The target is Ribonuclease P protein component 2 from Thermoprotei.

Target sequence: MKKIKERKRYLIFKIVGNIEIDKKELDSKISAVIKRLYGIQGLVHSGYKLMVYNRHTKTGIIRCNHKDLDLVRSSLLFLPNVINSGDVNVITIKTSGTLSKAMKSLEKT

Starting nanobody, numbered sequentially along the chain: QVQLVESGGGLVQAGGSLRLSCAASGSTSSIGAMGWYRQAPGKERELVAAIRISSGDTYYADSVKGRFTISRDNAKNTVYLQMNSLKPEDTAVYYCAAMLRGSLPLYWGQGTQVTVSS

Co-folded model of the target and the binder:
Amino acid sequence: MKKIKERKRYLIFKIVGNIEIDKKELDSKISAVIKRLYGIQGLVHSGYKLMVYNRHTKTGIIRCNHKDLDLVRSSLLFLPNVINSGDVNVITIKTSGTLSKAMKSLEKT
Amino acid sequence: QVQLVESGGGLVQAGGSLRLSCAASGSTSSIGAMGWYRQAPGKERELVAAIRISSGDTYYADSVKGRFTISRDNAKNTVYLQMNSLKPEDTAVYYCAAMLRGSLPLYWGQGTQVTVSS
């Protein structure tokens, strides 16, 4: 049986506000939110992966399957509630179809 | 320590509208986000719409964009889901949910049935 290849999307995001968080902790928090909202099945089937995160600029890139971009956006909406900061926000800078374009966008920010 | 009470569900013909309400009581100042899930028979519960209290930012599932609108009334600690252009596939039990700041678990209402007949 032939494996169906899923197209990927790359979401570039920024955390705005006074918070200290490294890539490992951020990945854990985002995964936990996805799991809470969509279950283990949602986390696995979304193709979620935190590709890049710069803790100093608080910017990063999330990969997911193209059909699950809404799953990631909704999870980022809830993320500030989990990292326990009233003045933290997560903004989506843009989405792209390739990692190369996402990396270029991240470098300009 | 947060209670959620839904209202506004019912039976409606396709193309019609309903407005769901979710009134929060208890420790409502700790609520960071509220939203609506729905579950149809034989399907998994899905997030339909959500709003972050501090920013007013909203989320909508693709299946309801342009037809459903989430809004809130902070004075009454109430969140609304305006559902327009309803379709039979919108038939489900709709649940209000709240997430407290700094907390991962969700608080749930008891659910309200929405039935859309063709």

All structures and changes in binding described here are computed predictions, not measurements.

## Tyr59Phe

For the Tyr59Phe variant, the interface is predicted to bind far better. In the binder's CDR2, Tyr59 rests against the helical target residues Asp70 and Ser74; phenylalanine keeps both contacts and adds Arg73. Shedding the hydroxyl probably lets the ring settle more closely against this surface. The variant becomes the running best.

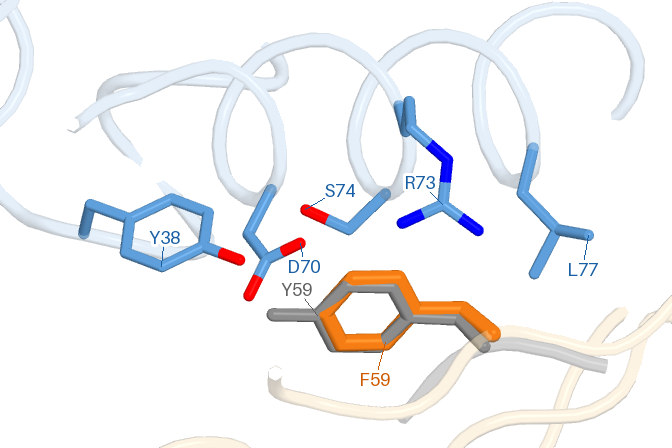
Tyr59Phe, with the old side chain gray, the new one orange, and target Tyr38, Asp70, Arg73, Ser74 and Leu77 blue. Each close-up shows one of several predicted models, with close polar atoms joined by dashes; the text counts only contacts that most of the models share.

## Arg101Lys

Our model suggests that Arg101Lys has little effect on recognition of the target. This CDR3 arginine only grazes target Asn81, and lysine, with the same charge, brushes Asn81 and Ser85. Binder Leu104 loses a backbone hydrogen bond to target Arg36 at no evident cost. Arg101 stays.

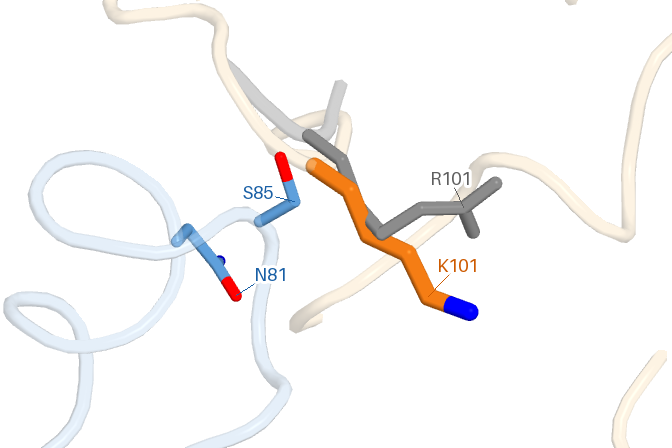
Arg101Lys beside target Asn81 and Ser85.

## Met99Ser

Swapping in Met99Ser is expected to leave a far weaker binder. Met99 in CDR3 lies against target Phe78 and Asn81, whereas the serine variant cannot be placed reliably. A short polar side chain presumably cannot cover the aromatic ring as methionine does. Met99 is retained.

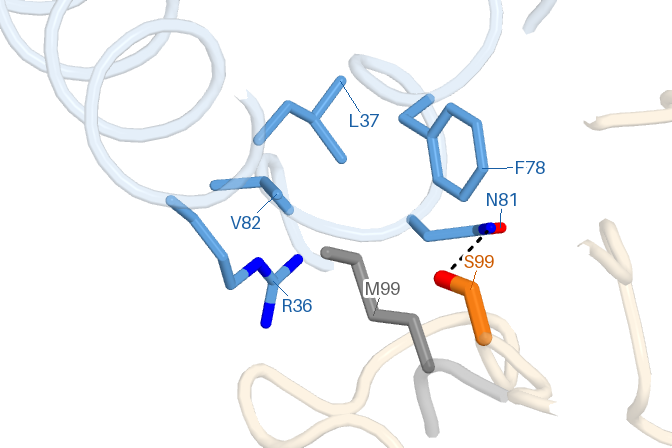
Met99Ser with target Arg36, Leu37, Phe78, Asn81 and Val82.

## Phe59Asp

Under Phe59Asp, predicted affinity falls sharply. The ring that met target Asp70, Arg73 and Ser74 is gone, and no dependable binding geometry emerges. Lost packing and a negative charge near Asp70 are both plausible causes. Phe59 stays.

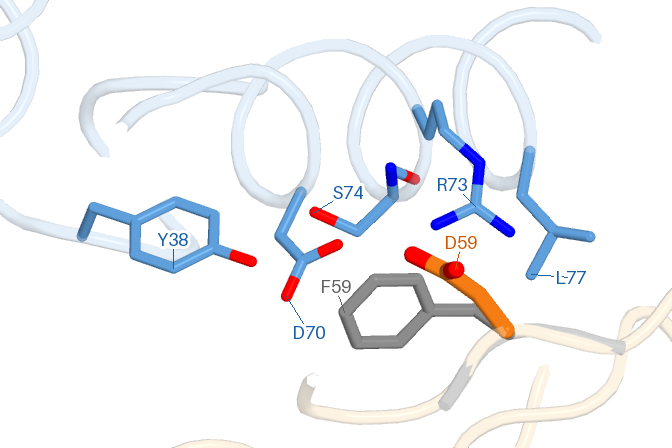
Phe59Asp laid onto the earlier design's pose, with target Tyr38, Asp70, Arg73, Ser74 and Leu77.

## Ser30Arg

The Ser30Arg variant is modelled to bind about as well as the running best. Neither residue makes a lasting target contact from this CDR1 position, so the added charge apparently finds no partner. The edit is dropped.

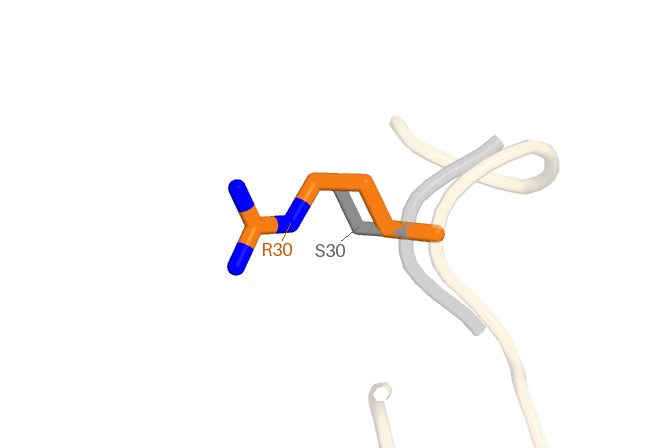
Ser30Arg, with no target residue close enough to draw.

## Asp57Ala

Our model suggests that Asp57Ala hinders recognition. In the running best, Asp57 of CDR2 hydrogen-bonds to target Asn89. Alanine cannot make that bond and only skims target Leu77, so the loss of a polar group is the likely cost. Asp57 remains.

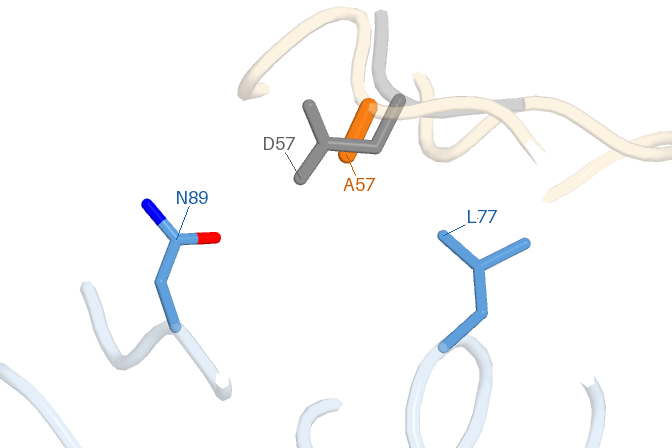
Asp57Ala near target Leu77 and Asn89.

## Leu100Ile

Swapping in Leu100Ile gives a weaker predicted binder. Leu100 in CDR3 has a backbone hydrogen bond to target Asn81, which fades to a glancing contact with isoleucine. Branching closer to the main chain may shift the loop. Binder Lys65 gains a salt bridge to target Asp70, evidently without making up the difference, and Leu100 is kept.

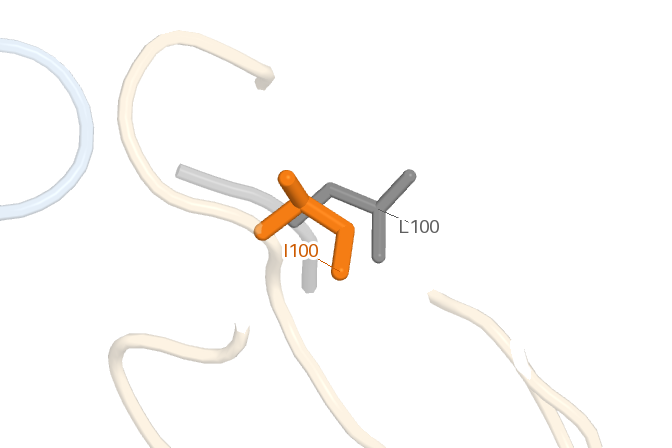
Leu100Ile, with no target residue near enough to show.

## Met34Thr

Under Met34Thr, computed affinity moves upward. Neither side chain at this CDR1 position holds a contact with the target, so the contacts do not explain the gain. This residue usually faces the nanobody core, and an indirect effect on the loop is possible. The edit joins Tyr59Phe in the running best.

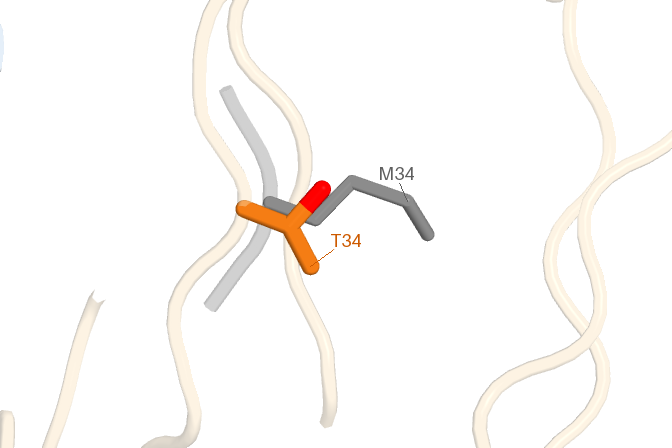
Met34Thr, with no target residue within drawing range.

## Ala33Thr

For the Ala33Thr variant, the modelled interface binds far better. Ala33 in CDR1 contacts only target Phe78. Threonine nestles against both Leu77 and Phe78, and hydrogen-bonds to the Leu77 backbone and to Asn81. Binder Arg52 also gains a hydrogen bond to Asn81, while binder Leu106 loses its packing against target Arg36.

With a methyl and a hydroxyl on one compact side chain, threonine seems well suited to a hydrophobic patch edged by polar groups. The edit is carried forward.

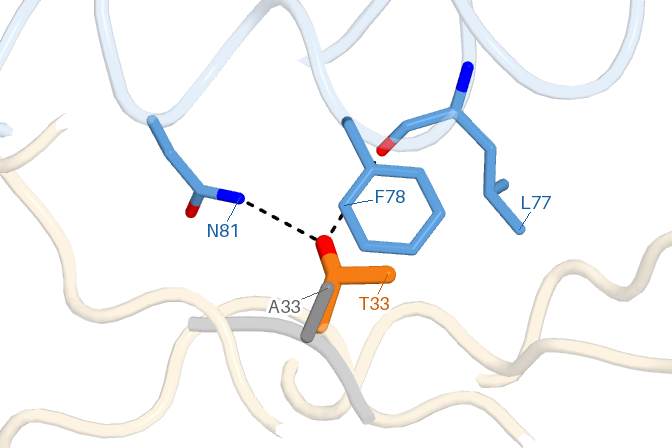
Ala33Thr with target Leu77, Phe78 and Asn81.

## Thr33Tyr

Our model suggests that Thr33Tyr leaves recognition about the same. Tyrosine still covers target Leu77 and Phe78 but lacks threonine's hydrogen bonds. Binder Arg52 and Gly102 also lose their bonds to target Asn81, and Arg52 comes away from Leu77.

In exchange, binder Tyr37 hydrogen-bonds to the backbone of target Leu37, while binder Leu47 and Asp62 settle against target Tyr38 and Asp70, respectively. These framework contacts may offset the losses. Thr33 stays.

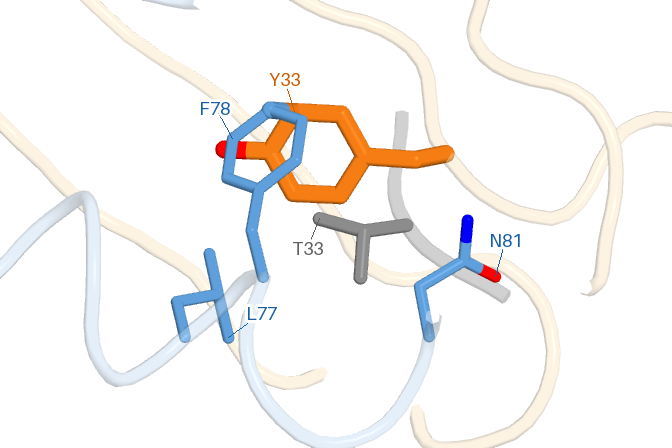
Thr33Tyr beside target Leu77, Phe78 and Asn81.

## Thr33Phe

Swapping in Thr33Phe is predicted to leave a much weaker binder. The ring meets target Leu77, Phe78 and Asn81, but threonine's hydrogen bonds disappear, as does the bond from binder Arg52 to Asn81. Binder Leu100 and Ser103 gain backbone hydrogen bonds to Asn81, and binder Leu106 returns to target Arg36, without rescuing the variant.

Since tyrosine is tolerated, bulk alone is an unlikely cause. Phenylalanine may suffer because it has no hydroxyl and brings none of the framework contacts gained with tyrosine. The edit is discarded.

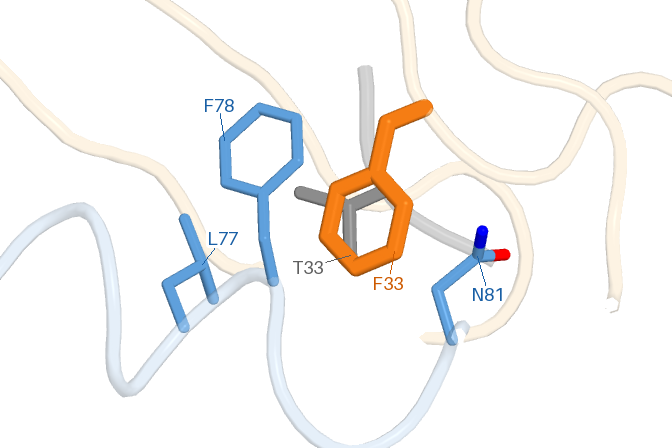
Thr33Phe with target Leu77, Phe78 and Asn81.

## Leu106Val

Under Leu106Val, predicted affinity drops steeply. Leu106 in CDR3 lightly contacts target Leu37 and Phe78, and valine just reaches Arg36 and Leu37. The shorter side chain may leave Phe78 less sheltered, though such faint contacts hardly explain so large a loss. Leu106 is retained.

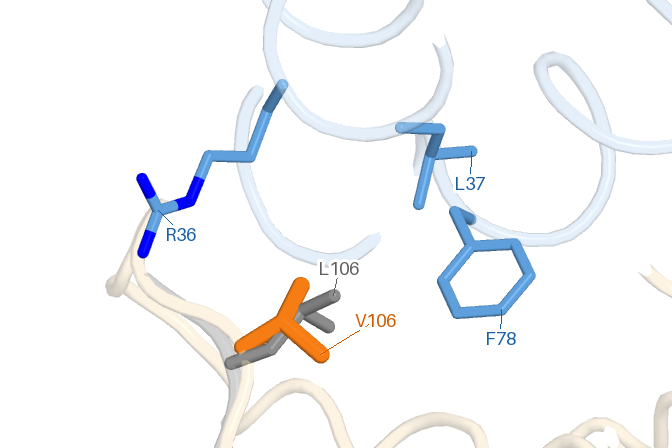
Leu106Val near target Arg36, Leu37 and Phe78.

## Ser103Leu

The Ser103Leu variant is expected to bind much like the running best. Both residues merely skim target Asn81 and Val82 from CDR3, so the larger hydrophobic group seems to find nothing to fill. Binder Leu106 gains packing against target Leu37 with no clear benefit. Ser103 stays.

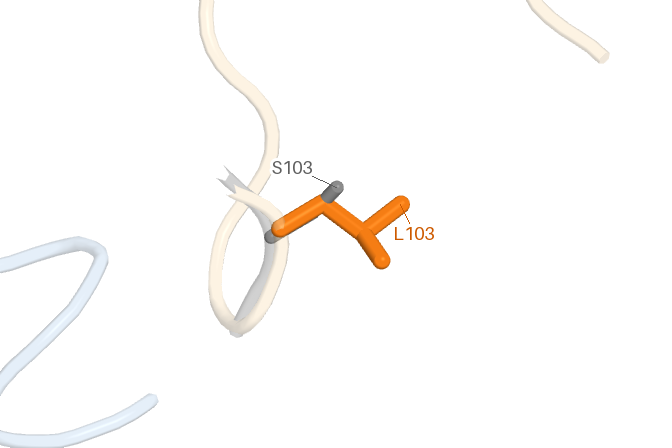
Ser103Leu, with no target residue close enough to appear.

## Asp57Ser

Our model suggests that Asp57Ser makes little difference to recognition. In the current running best, Asp57 only brushes target Leu77 and Asn89, and serine keeps a faint contact with Leu77. The contrast with alanine could reflect serine's polarity, or the fact that there is now no hydrogen bond to Asn89 to lose. The edit is not adopted.

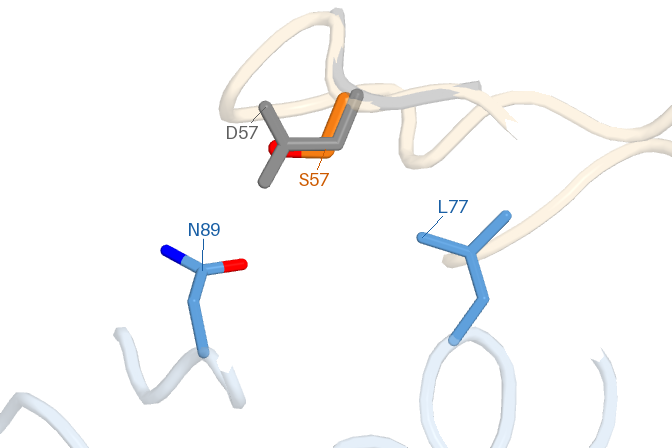
Asp57Ser beside target Leu77 and Asn89.

## Ala50Arg

Swapping in Ala50Arg yields a far weaker binder in the prediction. Ala50 in CDR2 sits directly against target Phe78, and with arginine the binder's placement becomes uncertain. A space suited to a methyl group probably cannot take a long, charged side chain. Ala50 remains.

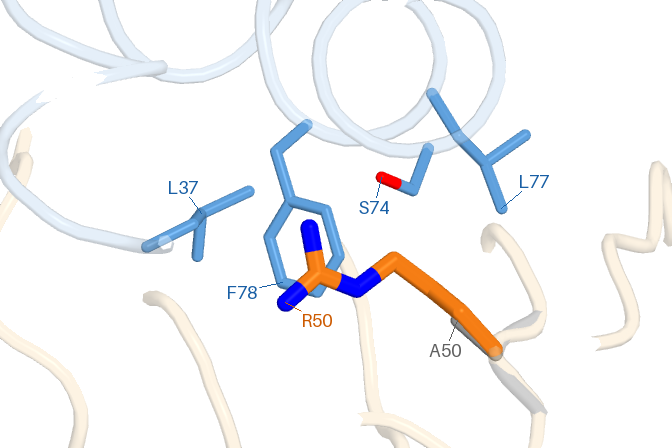
Ala50Arg laid onto the earlier design's pose, with target Leu37, Ser74, Leu77 and Phe78.

## Asp57Asn

Under Asp57Asn, computed affinity hardly moves. Marginal contacts with target Leu77 and Asn89 give way to equally marginal ones with Leu77 and Ile91. As with serine, the negative charge appears dispensable in this background. The running best is unchanged.

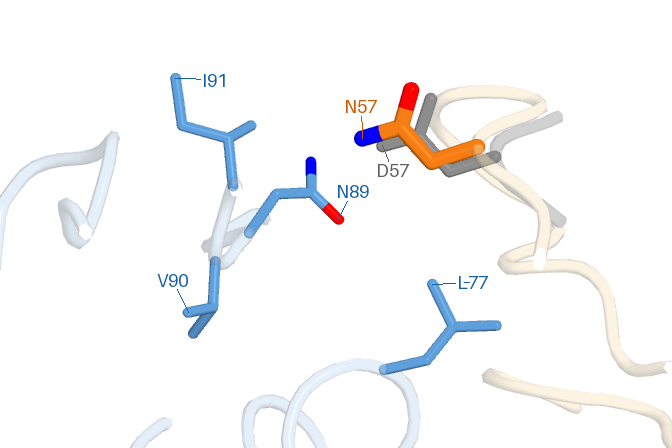
Asp57Asn with target Leu77, Asn89, Val90 and Ile91.

## Arg101Glu

For the Arg101Glu variant, predicted binding is about the same. Arginine grazes target Asn81, while glutamate passes lightly over Pro80, Asn81, Asn84, Ser85 and Gly86; binder Leu106 also gains packing against target Leu37. Tolerance of either charge suggests that this side chain contributes little. Arg101 stays.

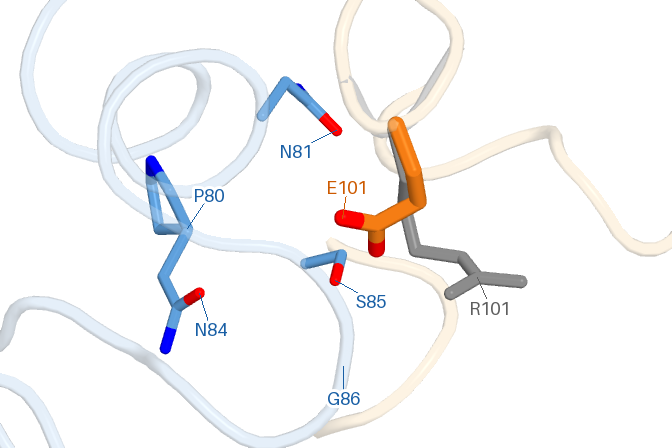
Arg101Glu near target Pro80, Asn81, Asn84, Ser85 and Gly86.

## The resulting design

The best design overall is Ala33Thr+Met34Thr+Tyr59Phe. It is predicted to bind far better than the starting nanobody, and its interface is modelled with confidence.

Final sequence: QVQLVESGGGLVQAGGSLRLSCAASGSTSSIGTTGWYRQAPGKERELVAAIRISSGDTFYADSVKGRFTISRDNAKNTVYLQMNSLKPEDTAVYYCAAMLRGSLPLYWGQGTQVTVSS

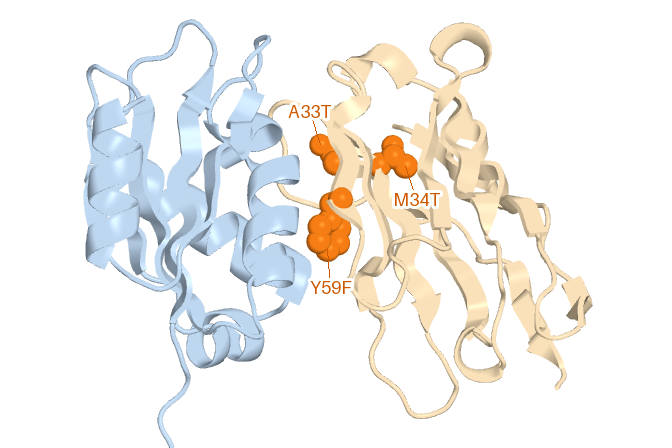
The whole final complex, with the target pale blue, the binder pale orange and the side chains that differ from the start as orange spheres.

## What this target wants

The predictions favor a binder that covers target Leu77 and Phe78 closely while hydrogen-bonding to nearby Asn81. On the binder, that means a compact hydroxyl-bearing threonine at 33, a small alanine at 50 and a long hydrophobic methionine at 99. Arg52 and the Gly102 backbone supply further bonds to target Asn81, and Leu104 lies against target Ala32, Val33, Arg36 and Val82, although no edit tests those binder positions.

Against target Asp70, Arg73 and Ser74, the predictions favor a plain aromatic ring at binder position 59. They also prefer threonine at 34 and leucine at 100 and 106, despite little or no direct packing. Binder position 57 accepts neutral polar residues in the final background, and the edits tried at 30, 101 and 103 change little.

The modelled losses argue against a long charged residue at binder position 50, aspartate at 59, a short polar residue at 99, phenylalanine at 33, beta-branched replacements at 100 or 106, and alanine at 57 where it removes a hydrogen bond.